Walking through a nanobody design against a bacterial carrier domain

The target is a carrier domain-containing protein from Candidatus Kaiserbacteria, and the sequence used may be only one domain of it.

Target sequence: MSKNQKHQDVRRWLIEWFGHQVAGGEVEVERHAGDNYFDRGWIDSLSVITLISALEDEFEIHFSNEEFQERSFATIDGLAEIIEKKRKKR

The binder is a nanobody, numbered here straight along its chain rather than by an antibody scheme.

Starting nanobody sequence: QVQLVESGGGLVQAGGSLRLSCAASGNIYGLRSWGWYRQTPGSQRELVATIDIDPDTDAGNTNYVDSVKGRFTISGDNAKNTVYLQMSSLKPEDTAVYYCNLVLSLGGLGLEFDYWGQGTQVTVSS

Computed backbone of the complex, before any changes:
């Protein structure tokens, strides 16, 4: 499973990651996956650095500067799309 | 947490040259906006030079205060997370404490992280 990661869903991973931080859990997170997660109060500026590092490790990617400048980076749905795009580019 | 370490300051005769270095430690993400500032006792810290470096292209836009144009050159080395200030044709009025500054911009998140070094003394004798 983890070795091949064929069923690994980037969006699901993000919902789970945020779900550990958010009082309403994964249900609340999924309901608002299109919202800016800073506006929701789900994460602070230091914790987002931890998230970025975890994503790069988990999905074996390196975010570009252009991607850090995209507004969609601040939403779960947008971040999942960015990561999926990078995985397809290989 | 990012730390900035300056080096390369010292005493030099007028007309001489020095190269300042500033290295960042830790994980850095986003657009790197590096700056060198200088300060004399009793005055405000003033901008000397900046370089905005895209970490993916190594391209950088530079800006200089008029008093150093043609004499100072700012440059970066993304692989080493380091910025340099090559100072040539030094004048006594360049005597100051020089500070390294790094601003990391993650514009999609609406975040900037702003870091300063402790400073390095440059003294230019006449």
């Amino acid at each position: 499973m983890s070795k091949n990661q064929k069923h690994q869903d980037v969006r699901r991973w993000l919902i789970e990651w945020f779900g550990h931080q958010v009082a309403g859990g994964e249900v609340e997170v999924e309901r608002h996956a299109g919202d800016n997660y800073f506006d929701r109060g789900w994460i602070d500026s230091l914790s987002v650095i931890t998230l970025i590092s975890a994503l790069e490790d988990e999905f074996e990617i390196h975010f570009s500067n252009e991607e850090f400048q995209e507004r969609s980076f601040a939403t779960i749905d947008g971040l999942a799309e960015i990561i999926e795009k990078k995985r397809k580019k290989r | 947490q990012v730390q900035l370490v300056e080096s390369g300051g010292g005493l030099v005769q007028a007309g001489g040259s020095l190269r300042l270095s500033c290295a960042a430690s830790g994980n850095i993400y986003g657009l790197r906006s590096w700056g060198w500032y200088r300060q004399t006792p009793g005055s405000q810290r003033e901008l000397v030079a900046t370089i905005d470096i895209d970490p993916d292209t190594d391209a950088g836009n530079t800006n200089y205060v008029d008093s150093v144009k043609g004499r100072f050159t700012i440059s970066g080395d993304n692989a080493k997370n380091t910025v340099y200030l090559q100072m040539s044709s030094l004048k006594p009025e360049d005597t100051a404490v020089y500070y390294c500054n790094l601003v990391l911009s993650l514009g999609g998140l609406g975040l900037e992280f702003d870091y300063w070094g402790q400073g390095t003394q440059v003294t230019v004798s006449s």

All structures and outcomes below were computed, not measured: a structure prediction model scored the interface, and each change's effect was inferred from that score.

The first variant, L106Q, replaced a leucine in CDR3, the nanobody's third binding loop, with glutamine. With L106Q, the binder was expected to bind far less tightly, so the starting design remained the best design so far. Leu106 had rested against the target's Phe68, a helix residue. With Gln106 the model could no longer place the nanobody with confidence, so there was no new contact to read. A plausible reason is polarity: glutamine carries an amide where leucine had offered a purely nonpolar surface to an aromatic ring.

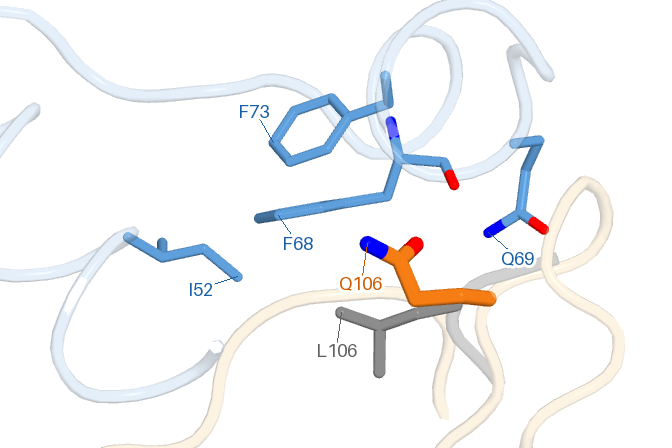
Close-up of L106Q laid onto the earlier design's pose, with the old side chain gray, the new one orange, and the target's Ile52, Phe68, Gln69 and Phe73 blue. These views use one predicted model apiece and draw its polar contacts as dashes; the discussion ignores those that don't recur across predictions.

The next variant, G107N/L109F, made two changes in the same loop. G107N/L109F was predicted to be a severe setback, and the best design so far was kept. Gly107 had made a backbone hydrogen bond to the target's Gln69. Leu109 had sat in a nonpolar patch formed by the target's Tyr37, Phe38, Val48, Phe73 and Ala74. Neither new residue could be placed reliably. Both changes added bulk, which may have disturbed a close fit, but the pair does not show which one mattered more.

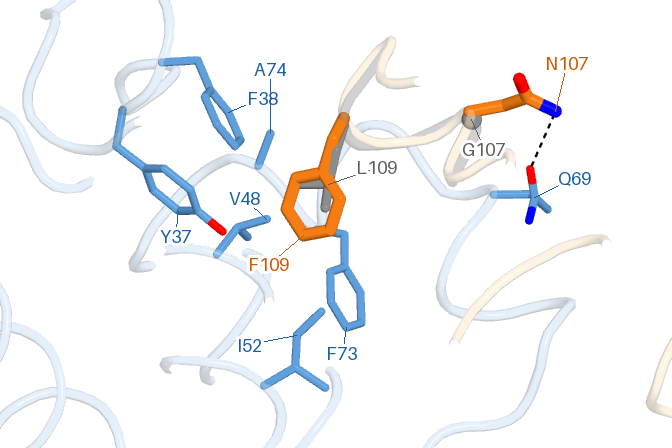
Close-up of G107N/L109F, showing the target's Tyr37, Phe38, Val48, Gln69 and Phe73 among the nearby residues.

G108Y/L111G then put a large side chain where there had been none and removed one nearby. The computed entry for G108Y/L111G listed its effect on binding as strongly unfavorable, and the best design so far was unchanged. Gly108 had paired backbone to backbone with the target's Phe68, while Leu111 had touched the target's Phe38 and Ser45. The model gave no dependable placement for either replacement. Glycine at 111 has no side chain with which to cover Phe38, which probably cost something, though the effect of Tyr108 cannot be separated from it.

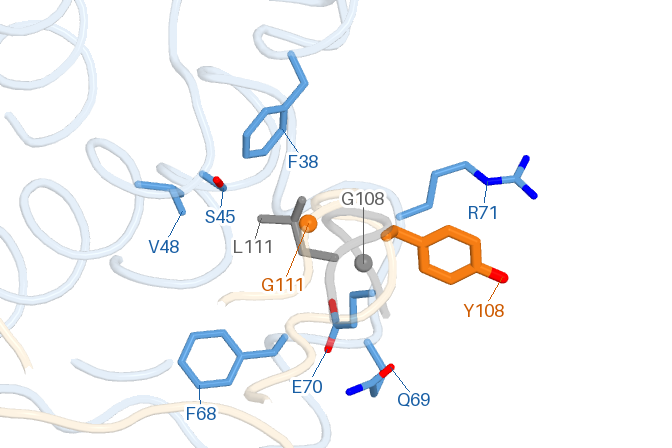
Close-up of G108Y/L111G, showing the target's Phe38, Ser45, Val48, Phe68 and Gln69 among the nearby residues.

G108R/L109S also paired a change at Gly108 with one at a neighboring leucine. Once G108R/L109S was introduced, the predicted interaction between nanobody and target weakened greatly, and the variant was not carried forward. The backbone pairing of Gly108 with Phe68 and the nonpolar contacts of Leu109 were both at stake, and the model could no longer settle either residue against the target. Serine is small and polar, so it is likely a poor substitute for leucine among Tyr37, Phe38 and Ala74. How much Arg108 contributed is not clear from this pair.

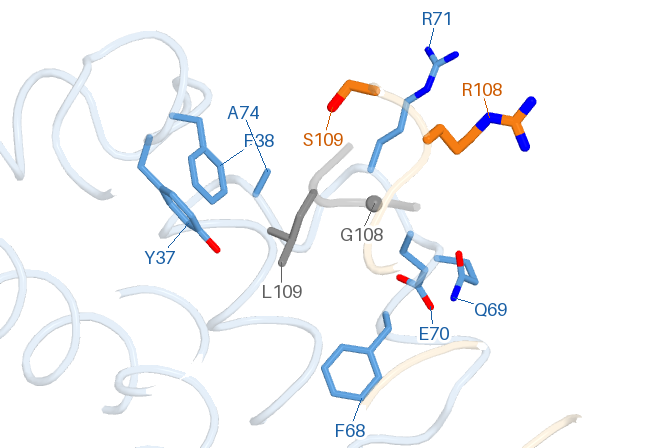
Close-up of G108R/L109S laid onto the earlier design's pose, showing the target's Tyr37, Phe38, Phe68, Gln69 and Arg71 among the nearby residues.

D56N/L111M reached into CDR2, the second binding loop, as well as CDR3. Regarding the target, the D56N/L111M variant was predicted to be a much worse binder than the best design so far, which stayed in place. Asp56 had touched the target's Ser64, and its side chain had hydrogen-bonded to the backbone of the target's Asn65. Asn56 held no lasting contact. Met111, by contrast, still covered Phe38 and Ser45, as Leu111 had. In CDR1, Leu31 exchanged its backbone hydrogen bond to Asn65 for side-chain contact with Asn65 and Gln69. Asparagine lacks aspartate's negative charge, and the lost anchor at 56 is the likelier cause, but the changes were never tested apart.

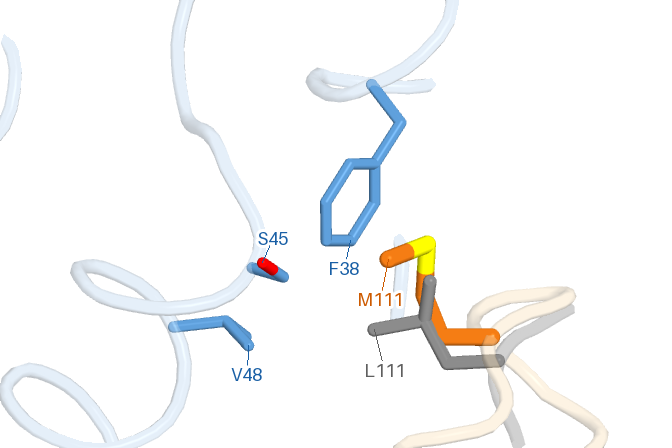
Close-up of L111M from the D56N/L111M variant, showing the target's Phe38, Ser45 and Val48.

L109M returned to the residue in the nonpolar patch, this time alone. With L109M, the binder was expected to bind about as tightly as before, so the best design so far was left as it was. Met109 kept the contacts with Phe38, Val48, Phe73 and Ala74 and gave up only the one with Tyr37. Methionine is nonpolar and close to leucine in size, which probably explains why so little changed.

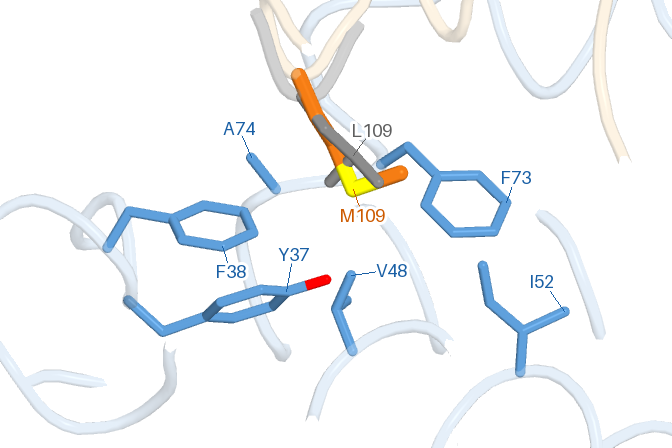
Close-up of L109M, showing the target's Tyr37, Phe38, Val48, Phe73 and Ala74 among the nearby residues.

N27T/G110D combined a CDR1 change with one near the end of CDR3. N27T/G110D was predicted to be a plain improvement, and it became the best design so far. Residue 27 had no lasting contact with the target either before or after. Gly110 had none either, but Asp110 formed a salt bridge with the target's Arg71. Elsewhere, Tyr29 gained a hydrogen bond and packing contact with the target's Glu56, while Leu111 let go of Phe38. The attraction between aspartate's negative charge and arginine's positive one is a reasonable explanation, although the two changes came together and the credit cannot be assigned.

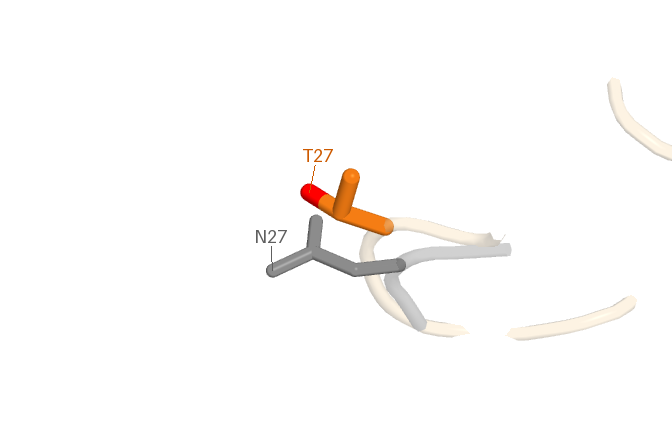
Close-up of N27T from the N27T/G110D variant, where no target residue lies close enough to be drawn.

Y29F/S105P changed a CDR1 aromatic residue and the serine just before Leu106. The computed entry for Y29F/S105P listed its effect on binding as roughly null, and the best design so far did not change. Phe29 lost the hydrogen bond to Glu56 and the contact with Ile49, but stayed on the target's Ile52 and Phe68. Pro105 kept the backbone hydrogen bond to Gln69 that Ser105 had made. Leu106 gained contact with Phe73, Leu111 touched Phe38 again, and Pro55 came away from Asn65. One change may have offset the other, but this variant alone cannot show that.

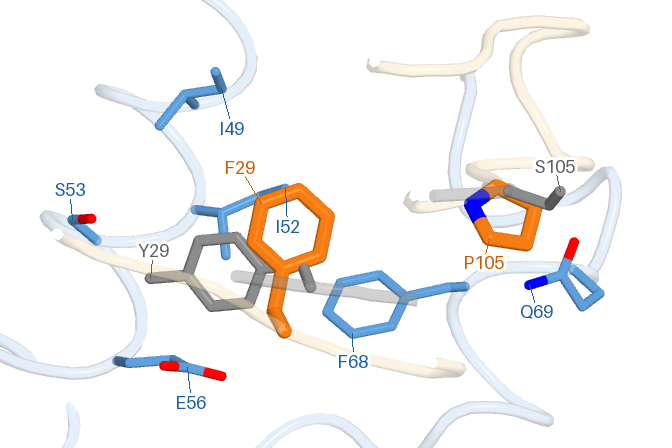
Close-up of Y29F/S105P, showing the target's Ile49, Ile52, Glu56, Phe68 and Gln69 among the nearby residues.

Y29F was then made alone, with serine still at 105. Once Y29F was introduced, the predicted interaction weakened greatly, and the change was not kept. Phe29 still lay against Ile49, Ile52 and Phe68, and Leu111 regained Phe38, but everything Tyr29 had made with Glu56 was gone. Phenylalanine has no hydroxyl group, so it could not replace that hydrogen bond, and this is the likeliest cost. Set beside the previous variant, the result suggests that S105P had been compensating for it.

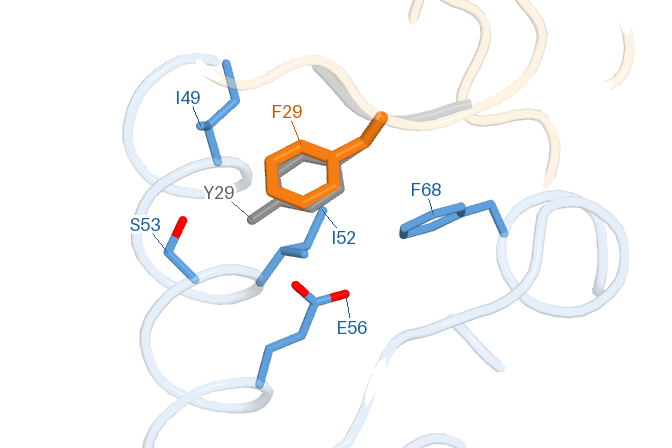
Close-up of Y29F with Ser105 in place, showing the target's Ile49, Ile52, Ser53, Glu56 and Phe68.

L111F placed an aromatic ring where leucine had been touching Ser45. Regarding the target, the L111F variant was predicted to be a much worse binder than the best design so far, which was retained. Yet Phe111 kept Ser45 and added contact with Phe38. The hydrogen bond between Tyr29 and Glu56 disappeared at the same time. The contacts at 111 do not explain so large a drop.

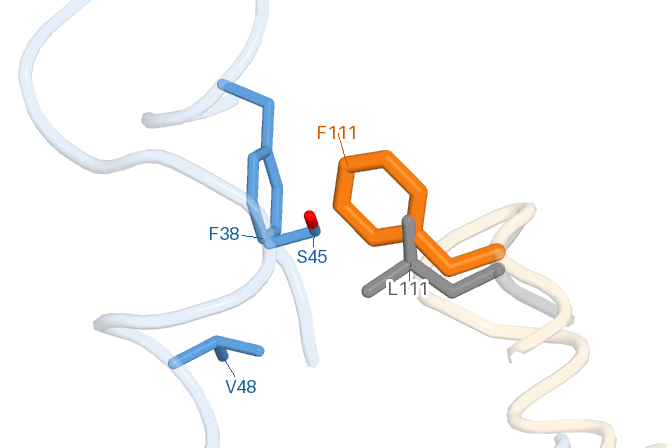
Close-up of L111F, showing the target's Phe38, Ser45 and Val48.

L104V/S105P/L111F made the same change at 111 along with two at the start of the loop's contact region. With L104V/S105P/L111F, the binder was expected to bind more tightly, and this variant became the best design so far. Phe111 again covered Phe38 and Ser45. Pro105 kept the backbone hydrogen bond to Gln69, and residue 104 touched nothing on the target before or after. Tyr29 lost its hydrogen bond to Glu56 but met Ser53, while Asp56 left Ser64 and hydrogen-bonded to the target's His62. Pro55 also lost Asn65. Since L111F had failed to help alone, its partners probably made it tolerable; proline restricts the backbone, which may have steadied the loop, but Val104 cannot be ruled out.

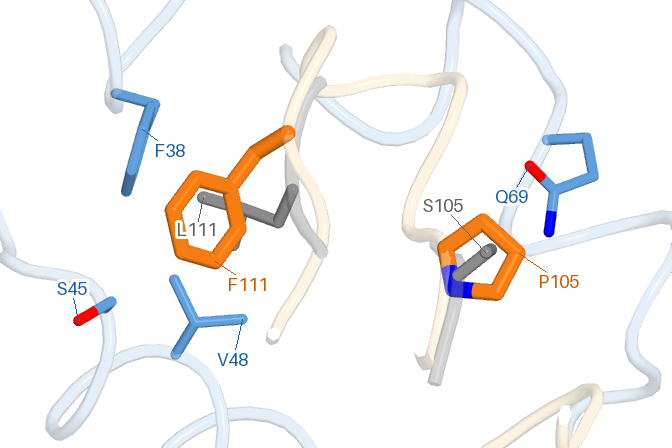
Close-up of S105P and L111F from the L104V/S105P/L111F variant, showing the target's Phe38, Ser45, Val48 and Gln69.

Y29F was made again on this new background. Y29F was now predicted to be a plain improvement, and it was carried forward as the best design so far. Phe29 kept contact with Ile49, Ile52, Ser53, Glu56 and Phe68, and Thr27 came to rest on Ile49. This time the hydrogen bond to Glu56 was already absent, so removing the hydroxyl gave up little, and a fully nonpolar ring probably suits the isoleucines and Phe68 better. The same change can therefore read very differently depending on what surrounds it.

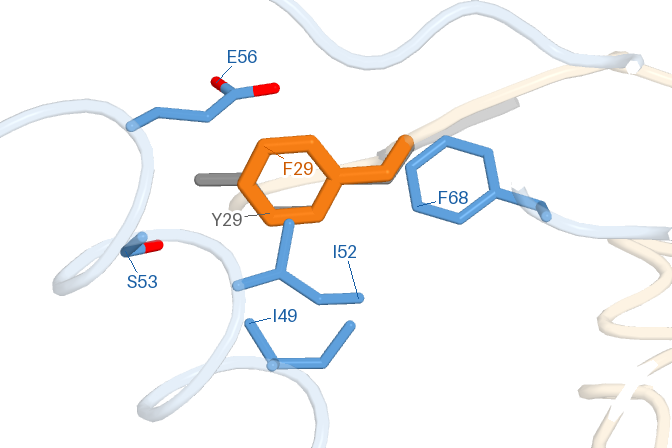
Close-up of Y29F with Pro105 and Phe111 in place, showing the target's Ile49, Ile52, Ser53, Glu56 and Phe68.

P105A tested the new proline by replacing it with alanine. The computed entry for P105A listed its effect on binding as strongly unfavorable, and Pro105 stayed. Ala105 kept the very same backbone hydrogen bond to Gln69. The losses lay elsewhere: Thr27 left Ile49, Phe29 left Glu56, and Asp56 lost its hydrogen bond to His62. Alanine allows the backbone more freedom than proline does, so the proline's value probably lies in holding the loop's shape rather than in a contact of its own.

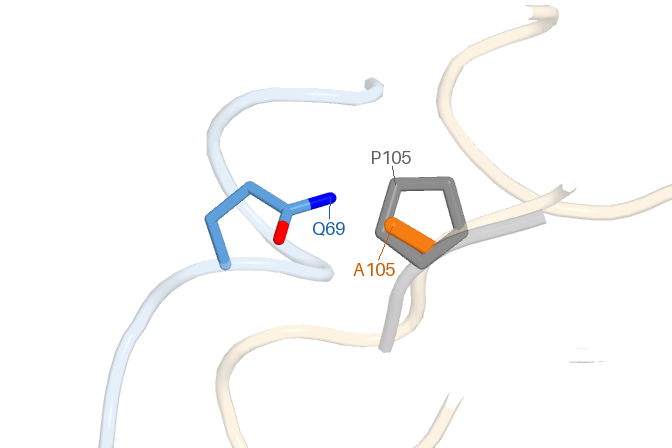
Close-up of P105A, showing the target's Gln69.

L31Y enlarged a CDR1 residue whose backbone hydrogen-bonds to Asn65. Once L31Y was introduced, the predicted interaction weakened plainly, and Leu31 was kept. Tyr31 preserved the backbone hydrogen bond and even added side-chain contact with Asn65. Nothing in the contacts accounts for the decline; an extra contact is not always a gain.

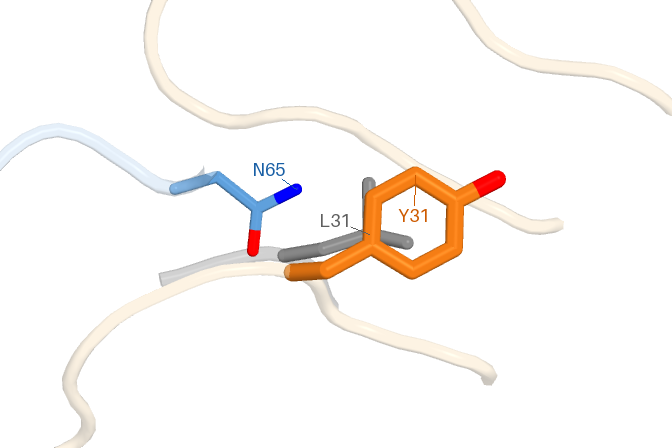
Close-up of L31Y, showing the target's Asn65.

G108L tested Gly108 by itself, with a nonpolar side chain. Regarding the target, the G108L variant was predicted to be a much worse binder than the best design so far, which was unchanged. Gly108 had been paired backbone to backbone with Phe68, and with Leu108 the model lost its confident placement. Any side chain here adds bulk close to the target, which is probably what disrupts the pairing.

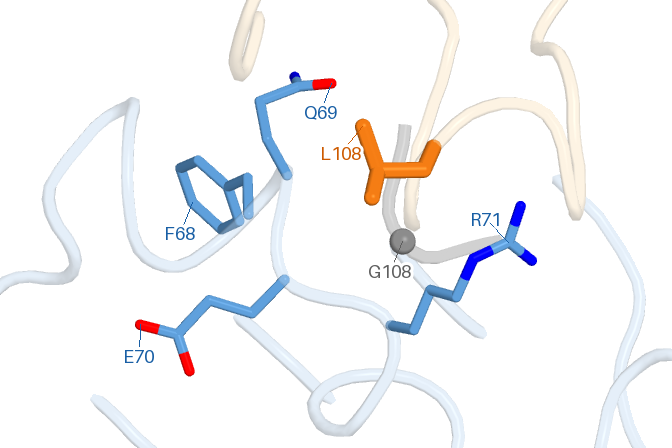
Close-up of G108L, showing the target's Phe68, Gln69, Glu70 and Arg71.

F113V trimmed the aromatic residue at the far end of CDR3. With F113V, the binder was expected to bind far less tightly, and Phe113 was retained. Phe113 had covered the target's Ser45 and Ile49. Val113 lost Ser45 and kept only a marginal contact with Ile49, while Thr27 also came away from Ile49. Valine is much smaller than phenylalanine and probably cannot fill the same space.

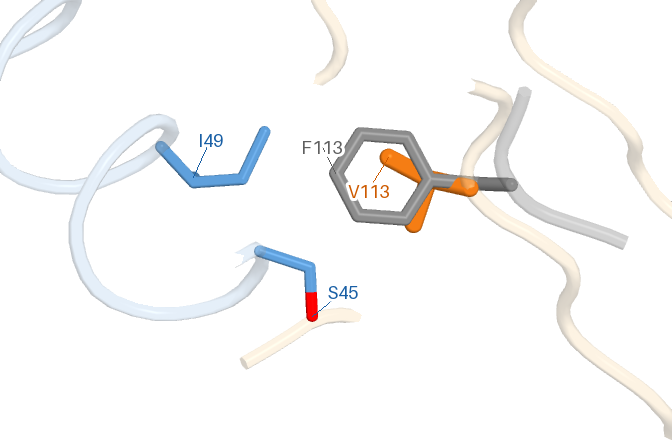
Close-up of F113V, showing the target's Ser45 and Ile49.

L109W/D110H/F113L altered three CDR3 positions together. L109W/D110H/F113L was predicted to be a severe setback, and none of it was carried forward. Trp109 gained a hydrogen bond to Tyr37 and contacts with Ile52 and Phe73, but lost Phe38. Asp110, which by this stage no longer held a steady contact, became a histidine only grazing the target's Asn36 and Arg71. Leu113 kept Ser45 but lost Ile49. Replacing phenylalanine with a smaller residue at 113 may again have hurt, though the three effects cannot be separated.

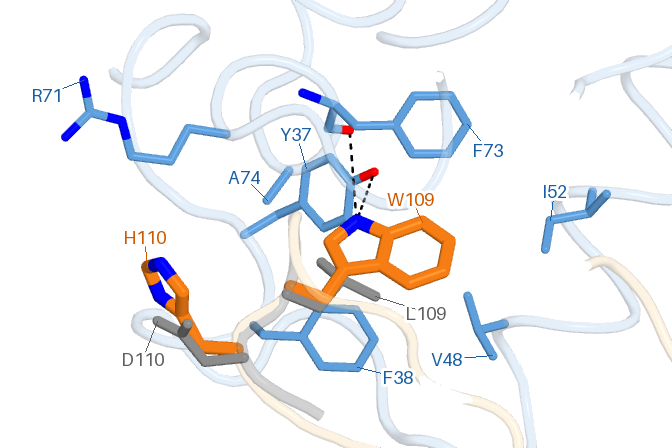
Close-up of L109W and D110H from the L109W/D110H/F113L variant, showing the target's Tyr37, Phe38, Val48, Arg71 and Phe73 among the nearby residues.

G108R placed a long, charged side chain at Gly108, without the serine that had accompanied it before. The computed entry for G108R listed its effect on binding as strongly unfavorable, and the glycine stayed. As with Leu108, the confident placement was lost, and with it any readable pairing to Phe68. Since a nonpolar and a charged side chain both failed here, size is a likelier problem than polarity.

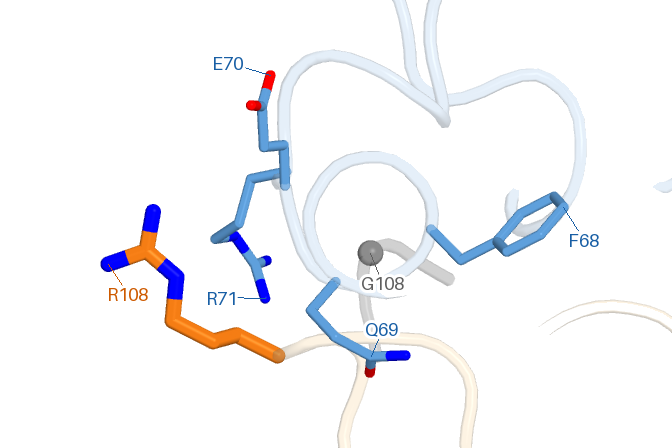
Close-up of G108R laid onto the earlier design's pose, showing the target's Phe68, Gln69, Glu70 and Arg71.

G107P replaced the neighboring glycine with proline. Once G107P was introduced, the predicted interaction weakened greatly, and the best design so far stood. Gly107 had made backbone hydrogen bonds to both Phe68 and Gln69. Pro107 only touched Gln69, and Pro105 lost its own backbone hydrogen bond there. Leu109 and Phe111 also shifted, losing Val48 and Phe38 respectively, though Leu109 gained Phe73. Proline has no backbone N–H and is restricted in shape, so it is probably a poor replacement where the backbone itself does the bonding.

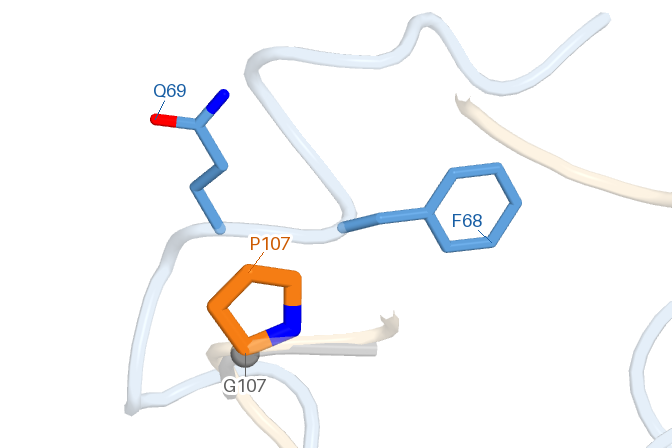
Close-up of G107P, showing the target's Phe68 and Gln69.

The best design overall was therefore the one reached with the second Y29F. It differs from the start by N27T, Y29F, L104V, S105P, G110D and L111F, and it is predicted to bind far better than the starting nanobody, with a confidently modelled interface.

Final nanobody sequence: QVQLVESGGGLVQAGGSLRLSCAASGTIFGLRSWGWYRQTPGSQRELVATIDIDPDTDAGNTNYVDSVKGRFTISGDNAKNTVYLQMSSLKPEDTAVYYCNLVVPLGGLDFEFDYWGQGTQVTVSS

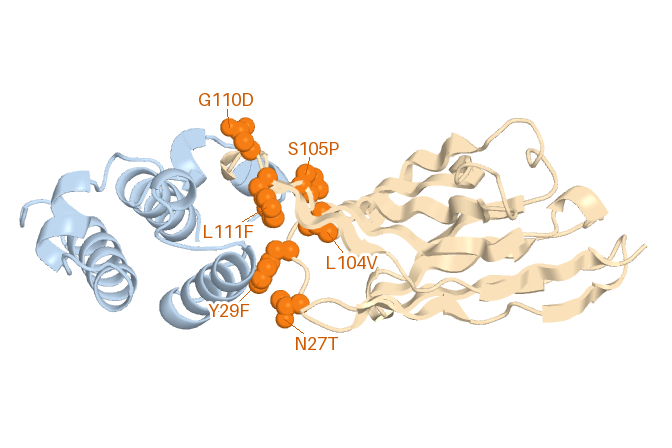
The whole final complex, with the target pale blue, the nanobody pale orange, and the side chains that differ from the start shown as orange spheres.

What this target wants, as far as the predictions go, is a CDR3 that places its backbone precisely along Phe68 and Gln69 and its nonpolar side chains into the surface beside them. Positions 107 and 108 favor glycine: proline at 107, and leucine or arginine at 108, each did great harm alone. Position 105 favors proline once the rest of the final loop is in place, even though alanine makes the same hydrogen bond.

Around that backbone, position 106 favors a nonpolar residue such as leucine against Phe68, and glutamine should be avoided. Position 109 favors a mid-sized nonpolar side chain, with leucine and methionine about equal; serine, phenylalanine and tryptophan appeared only in losing combinations, so the case against each is weaker. Position 113 favors phenylalanine over Ser45 and Ile49, since valine was much worse. Position 111 accepts phenylalanine over Phe38 and Ser45, but only alongside the changes at 104 and 105.

In CDR1, position 29 favors an aromatic ring over Ile49, Ile52 and Phe68. Tyrosine was preferred while it held Glu56 by a hydrogen bond, and phenylalanine once that bond was gone. Leucine at 31 was preferred to tyrosine. In CDR2, aspartate at 56 looks useful near His62 and Asn65, though its loss was tested only together with another change. Aspartate at 110 may help through Arg71, but it arrived with N27T and its salt bridge did not last. The broadest caution is to avoid bulk where the backbone does the bonding, and to retest a failed change once its surroundings have changed.